Q: The target is a transcriptional repressor from Anaerolineae.

Target sequence: MACEELFIRSLRRRGFRLTPQREIILSALHQVTGLVTVEEILTQVQMVSTAVDVSTVYRTLDLLQELGVVASVVGNDGQRRYELLHHHGPHIHLVCMSCGEVIGASLDAFRPFMTHVQEQHGFQVGIEQLSITGRCARCCAAGNERDILSARSDSTADLSPVEARGGQLGTNHGKGGS

Starting minibinder: GLTQEQRQQIKYELFEVLLGMLEAARAGKSLEQVEQDAARSFMRIVEKHGSENVTPENMKWMMKMFEKLLPANQ

A: All structures and binding effects here come from computation rather than measurement.

Q: What happens on changing the binder's phenylalanine 15 to tyrosine and alanine 39 to histidine?

A: Predicted affinity is lower. Originally, Phe15 rests against target Leu64 and Val69, and Ala39 against target Glu4. A hydroxyl may suit that greasy patch poorly, or histidine may be too bulky, but the mutant has no reliable pose to distinguish these possibilities.

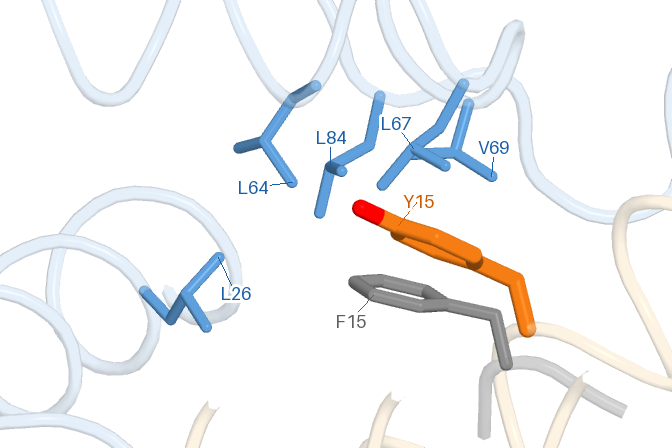
Phenylalanine 15 to tyrosine, overlaid on the starting pose, with the old side chain gray, the new one orange, and target residues including Leu64 and Val69 blue. Only one of the repeated predictions is pictured each time, with dashes for its possible hydrogen bonds; some don't hold up in repeat predictions, and the text doesn't count them.

Q: And phenylalanine 15 to tyrosine with lysine 64 to phenylalanine and methionine 65 to glutamine?

A: This mutant is less likely to bind, by the model, and its placement is uncertain. Binder Met65 originally lies against target Leu67, which Lys64 only grazes. Tyrosine is a shared suspect in both mutants, though neither isolates it.

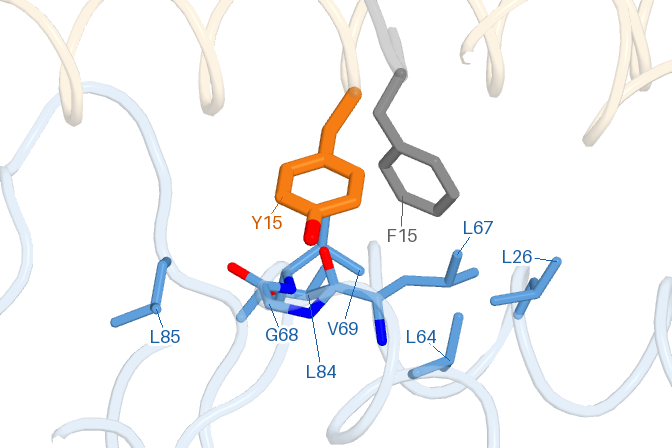
Phenylalanine 15 to tyrosine, overlaid near target Leu64, Leu67 and Val69.

Q: What about phenylalanine 66 to leucine alone?

A: Predicted affinity is about the same, so the starting design remains the incumbent. Leucine touches target Phe7, Ser10 and Leu11 just as phenylalanine does, suggesting that a nonpolar side chain can serve here without a ring.

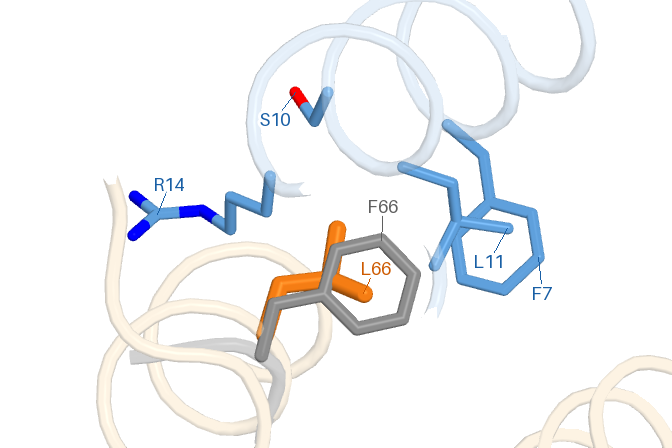
Phenylalanine 66 to leucine beside target Phe7, Ser10 and Leu11.

Q: Glutamate 5 to glutamine with glutamate 16 to leucine?

A: The pair lowers predicted affinity and leaves no dependable pose. Binder Glu5 only brushes target Gly89 and Pro90, as Glu16 does target His30 and His86. Such faint contacts do not explain the loss.

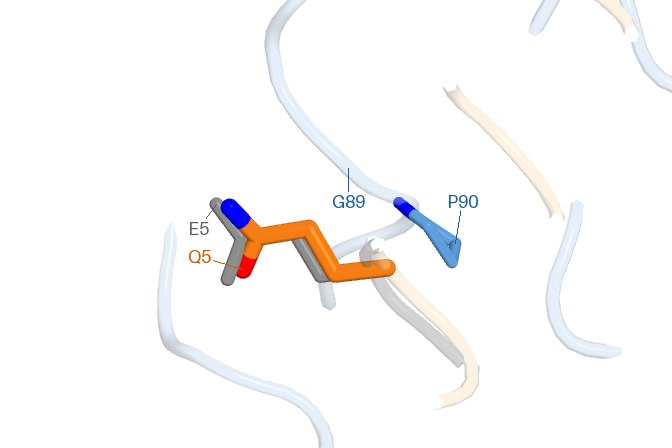
Glutamate 5 to glutamine, overlaid near target Gly89 and Pro90.

Q: How do phenylalanine 42 to aspartate and methionine 65 to isoleucine fare?

A: By the model, binding is less likely, and the pose is unresolved. Phe42, on the binder's second helix, normally covers target Cys3, Glu4 and Phe7. Aspartate would remove the ring and bring negative charge near Glu4, although branching at binder position 65 could also hurt.

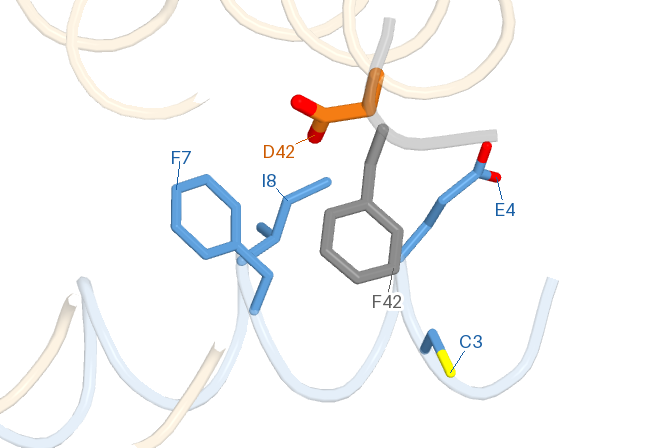
Phenylalanine 42 to aspartate beside target Cys3, Glu4 and Phe7.

Q: Suppose phenylalanine 42 to aspartate comes with leucine 31 to valine and leucine 70 to tyrosine?

A: Predicted affinity is again lower, with no trustworthy placement. In the incumbent, Leu31 meets target Phe16, and Leu70 meets target Arg14, Arg17 and Leu18. Aspartate remains a plausible cause, but either leucine replacement could disturb the fit.

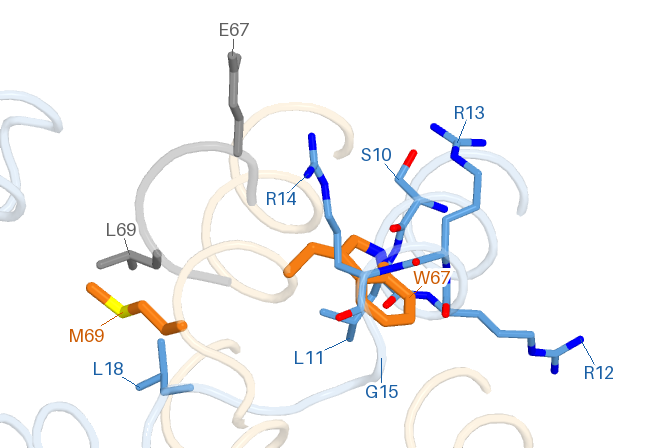
Leucine 70 to tyrosine is absent from this earlier view of leucine 69 to methionine and glutamate 67 to tryptophan.

Q: To restore the order, the mutant preceding that one has tyrosine 12 to histidine, glutamate 67 to tryptophan and leucine 69 to methionine. How does it fare?

A: It is less likely to bind, by the model, and cannot be placed reliably. Binder Tyr12 originally leans on target Leu85 and His86, while Glu67 skims target Arg14. Binder Leu69 touches target Leu64 and Leu67, and its backbone hydrogen-bonds to Arg22. As with the mutant carrying leucine 70 to tyrosine, no single mutation can be blamed.

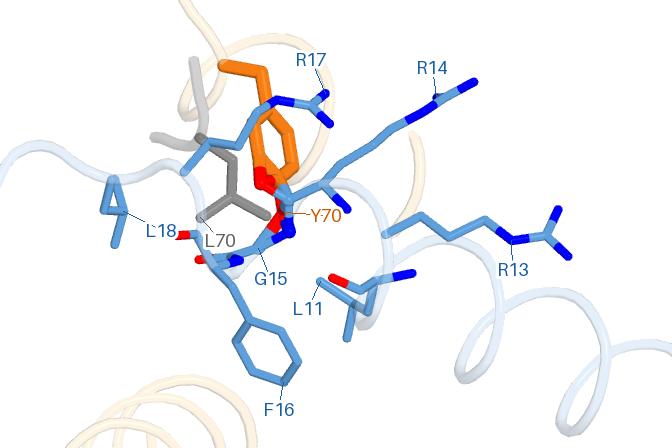
Leucine 70 to tyrosine beside target Arg14, Arg17 and Leu18.

Q: What comes of glutamate 13 to aspartate and leucine 22 to asparagine?

A: Predicted affinity is higher, and this mutant becomes the incumbent. Binder Leu22 lies along the target loop from Phe16 to Leu18. Asparagine still touches Leu18 and adds hydrogen bonds to the backbones of Phe16 and Leu18, as an amide can where a loop exposes its peptide groups. That may explain the gain, since position 13 has no lasting target contact either way, but the two mutations are not separated.

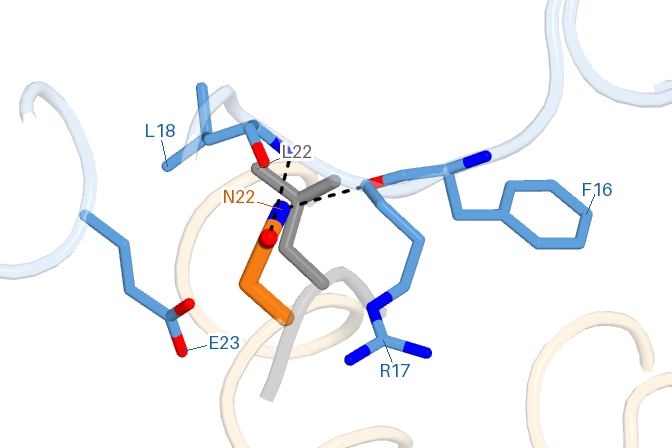
Leucine 22 to asparagine beside target Phe16, Arg17 and Leu18.

Q: And glutamine 9 to lysine, leucine 19 to isoleucine and proline 71 to alanine?

A: Predicted affinity is much higher, so all three carry forward. Binder Ile19 keeps target Leu26 and also reaches His30, while positions 9 and 71 make little contact before or after. The pose shifts: binder Tyr12, Glu16 and Glu35 gain target Leu84, His30 and Leu11 respectively, while losses include Asn22's hydrogen bond to target Leu18. The benefit may come from this overall reseating.

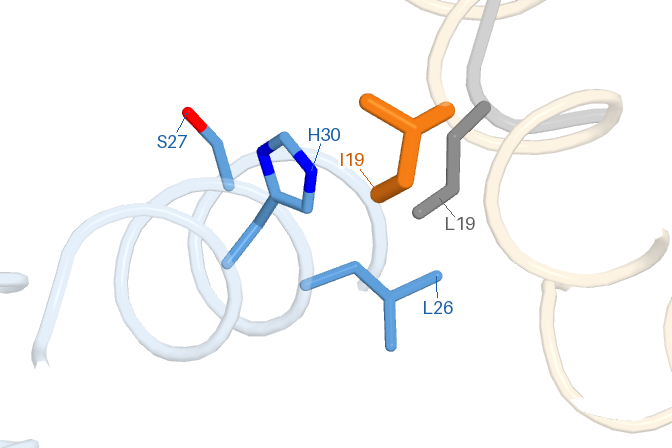
Leucine 19 to isoleucine beside target Leu26, Ser27 and His30.

Q: Arginine 40 to serine with glutamate 67 to lysine?

A: The model makes this mutant far less likely to bind and finds no convincing pose. In the incumbent, Glu67 now hydrogen-bonds to target Ser10, forms a salt bridge with Arg13 and lies against Arg14. Those arginines would probably repel lysine. Binder Arg40 hardly reaches target Glu4, making it the weaker suspect.

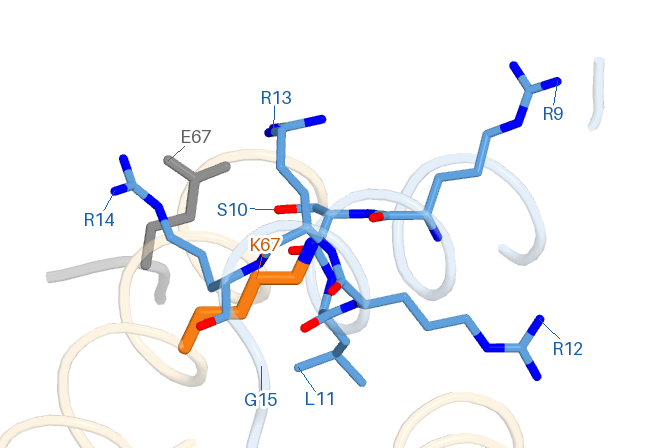
Glutamate 67 to lysine, overlaid near target Ser10, Arg13 and Arg14.

Q: How about asparagine 22 to isoleucine, valine 34 to threonine and lysine 68 to alanine?

A: Predicted affinity is far lower. The more polar Thr34 loses valine's contact with target Phe16, and Ala68 gives up target Leu67, though it gains Leu63 and a backbone hydrogen bond to Arg22. Binder Ile22 retains target Leu18 and Glu23 and picks up Leu26, which binder Ile19 loses. These mixed changes do not fully explain so large a drop.

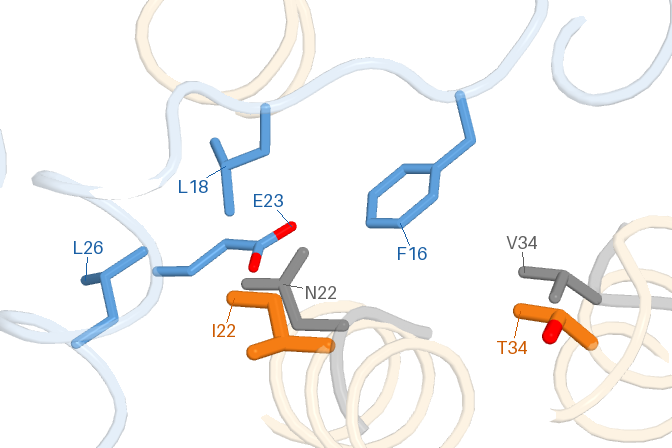
Asparagine 22 to isoleucine and valine 34 to threonine near target Phe16, Leu18, Glu23 and Leu26.

Q: What does tyrosine 12 to phenylalanine do?

A: It leaves predicted affinity essentially unchanged, and the incumbent stays. The ring keeps target Leu84 and His86 and adds His87, so the hydroxyl appears dispensable.

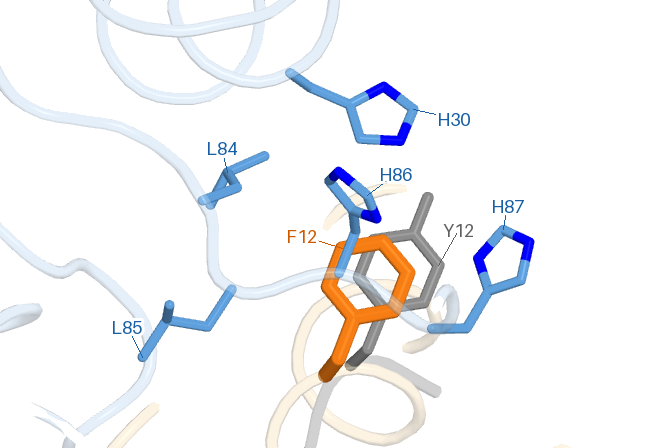
Tyrosine 12 to phenylalanine beside target Leu84, His86 and His87.

Q: Leucine 18 to glycine with arginine 26 to lysine?

A: Binding is less likely, by the model. Lysine preserves arginine's salt bridge to target Glu23, while glycine loses only light contacts with target Phe16 and Leu26. Glycine may instead act by loosening the first helix. Elsewhere, binder Glu67 loses its bridge to target Arg13.

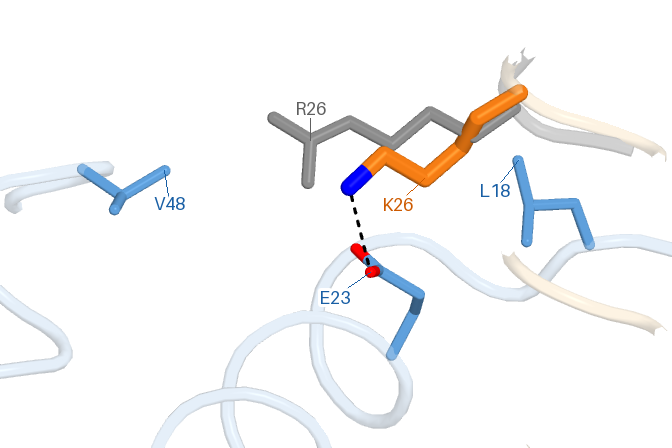
Arginine 26 to lysine beside target Leu18 and Glu23.

Q: And glutamate 5 to lysine, tyrosine 12 to valine and alanine 38 to serine?

A: Together they lower predicted affinity. Position 5 loses its salt bridge with target Arg111, though it also escapes the like charge of Asp108. Binder Val12 keeps target His86 but no longer reaches Leu84, and Ser38 settles against target Phe7. The lost bridge or the lost ring could be responsible.

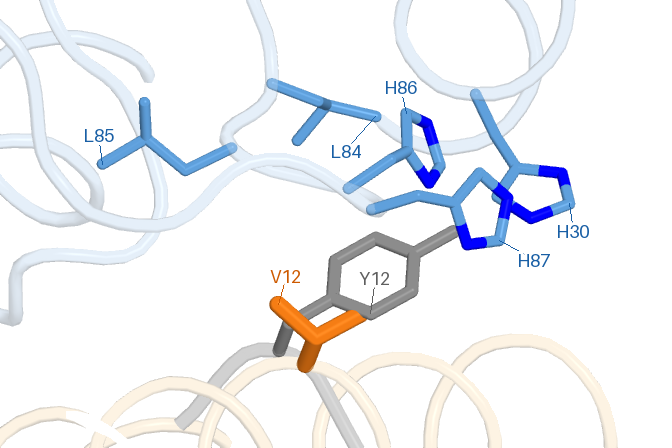
Tyrosine 12 to valine beside target Leu84 and His86.

Q: What about alanine 72 to valine?

A: Predicted affinity is higher, making this the new incumbent. Valine keeps the backbone hydrogen bond to target Arg22 and the contact with Leu63, and extends to Leu64. This lone mutation earns the credit, probably because its extra methyl groups fill more of the nonpolar patch.

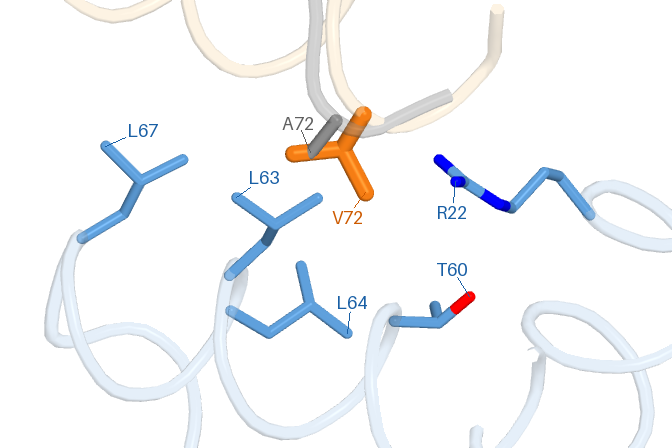
Alanine 72 to valine beside target Arg22, Leu63 and Leu64.

Q: Glutamate 32 to phenylalanine with lysine 64 to glutamine?

A: The mutant is about as likely to bind, by the model, and is not kept. Either side chain at position 32 merely grazes target Arg12. Glutamine removes a positive charge near target Arg14, but the pair brings no net benefit.

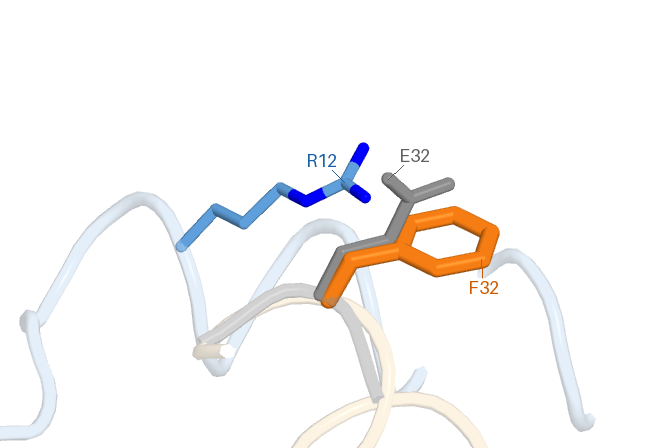
Glutamate 32 to phenylalanine beside target Arg12.

Q: How does glutamate 67 to arginine fare alone?

A: Predicted affinity is much lower, with no credible pose. The incumbent's Glu67 forms salt bridges with both target Arg13 and Arg14 and hydrogen-bonds to Ser10. Reversing its charge likely turns attraction into repulsion, consistent with the earlier lysine mutant.

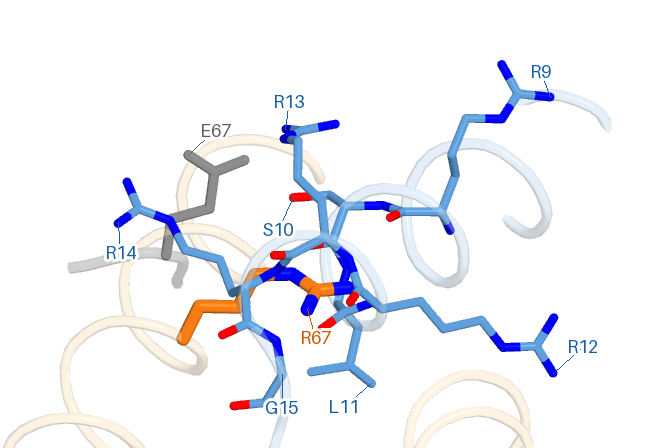
Glutamate 67 to arginine, overlaid near target Ser10, Arg13 and Arg14.

Q: And methionine 21 to phenylalanine, glutamate 35 to lysine and leucine 69 to asparagine?

A: By the model, this mutant is far less likely to bind, and its position is uncertain. In the incumbent, Met21 nestles against target Leu11 and Phe16, Glu35 pairs with target Arg12, and Leu69 touches target Leu67. Added bulk, reversed charge and lost nonpolar contact could each contribute.

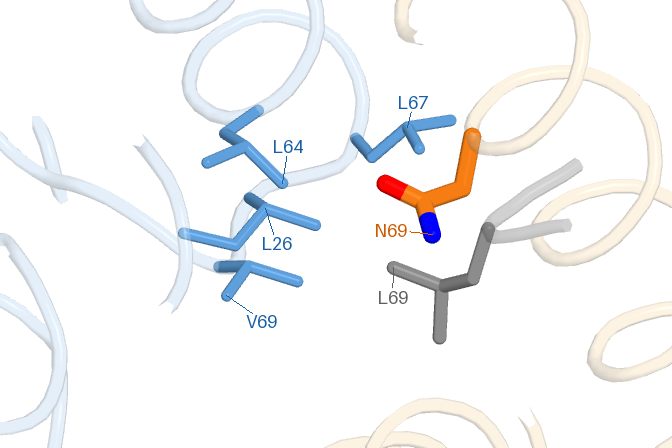
Leucine 69 to asparagine, overlaid near target Leu64 and Leu67.

Q: Which design is best overall?

A: The incumbent carrying glutamine 9 to lysine, glutamate 13 to aspartate, leucine 19 to isoleucine, leucine 22 to asparagine, proline 71 to alanine and alanine 72 to valine. Its predicted affinity is far higher than the starting design's, and its interface is modelled with confidence.

Its sequence: GLTQEQRQKIKYDLFEVLIGMNEAARAGKSLEQVEQDAARSFMRIVEKHGSENVTPENMKWMMKMFEKLLAVNQ

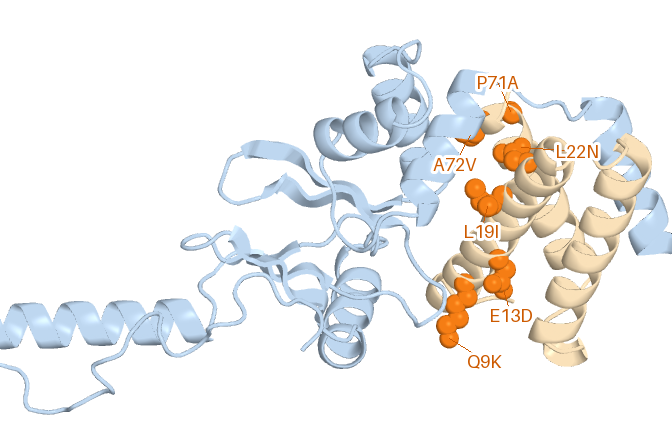
The final complex, with the target pale blue, the binder pale orange and side chains that differ from the start as orange spheres.

Q: What does this target want from a binder?

A: The predictions favor broad nonpolar contact across three helices. Binder Phe15 and Ile19 cover the area around target Leu26, while binder Met21, Val34, Phe42 and Phe66 share target Phe7, Leu11 and Phe16. Binder Leu69 and Val72 meet target Leu63, Leu64 and Leu67. Single mutations support valine over alanine at 72, and allow leucine at 66 and either tyrosine or phenylalanine at 12.

They also favor complementary charge, most clearly binder Glu67 facing target Arg13 and Arg14. Binder Glu35, Glu5 and Arg26 pair with target Arg12, Arg111 and Glu23 respectively. Asparagine at 22 and isoleucine at 19 are favored only as parts of combinations.

Above all, the predictions argue against positive charge at binder position 67. More tentatively, because these mutations come in groups, they disfavor lysine at 5 or 35, aspartate at 42, glycine at 18 and added polarity at 15, 34 or 69.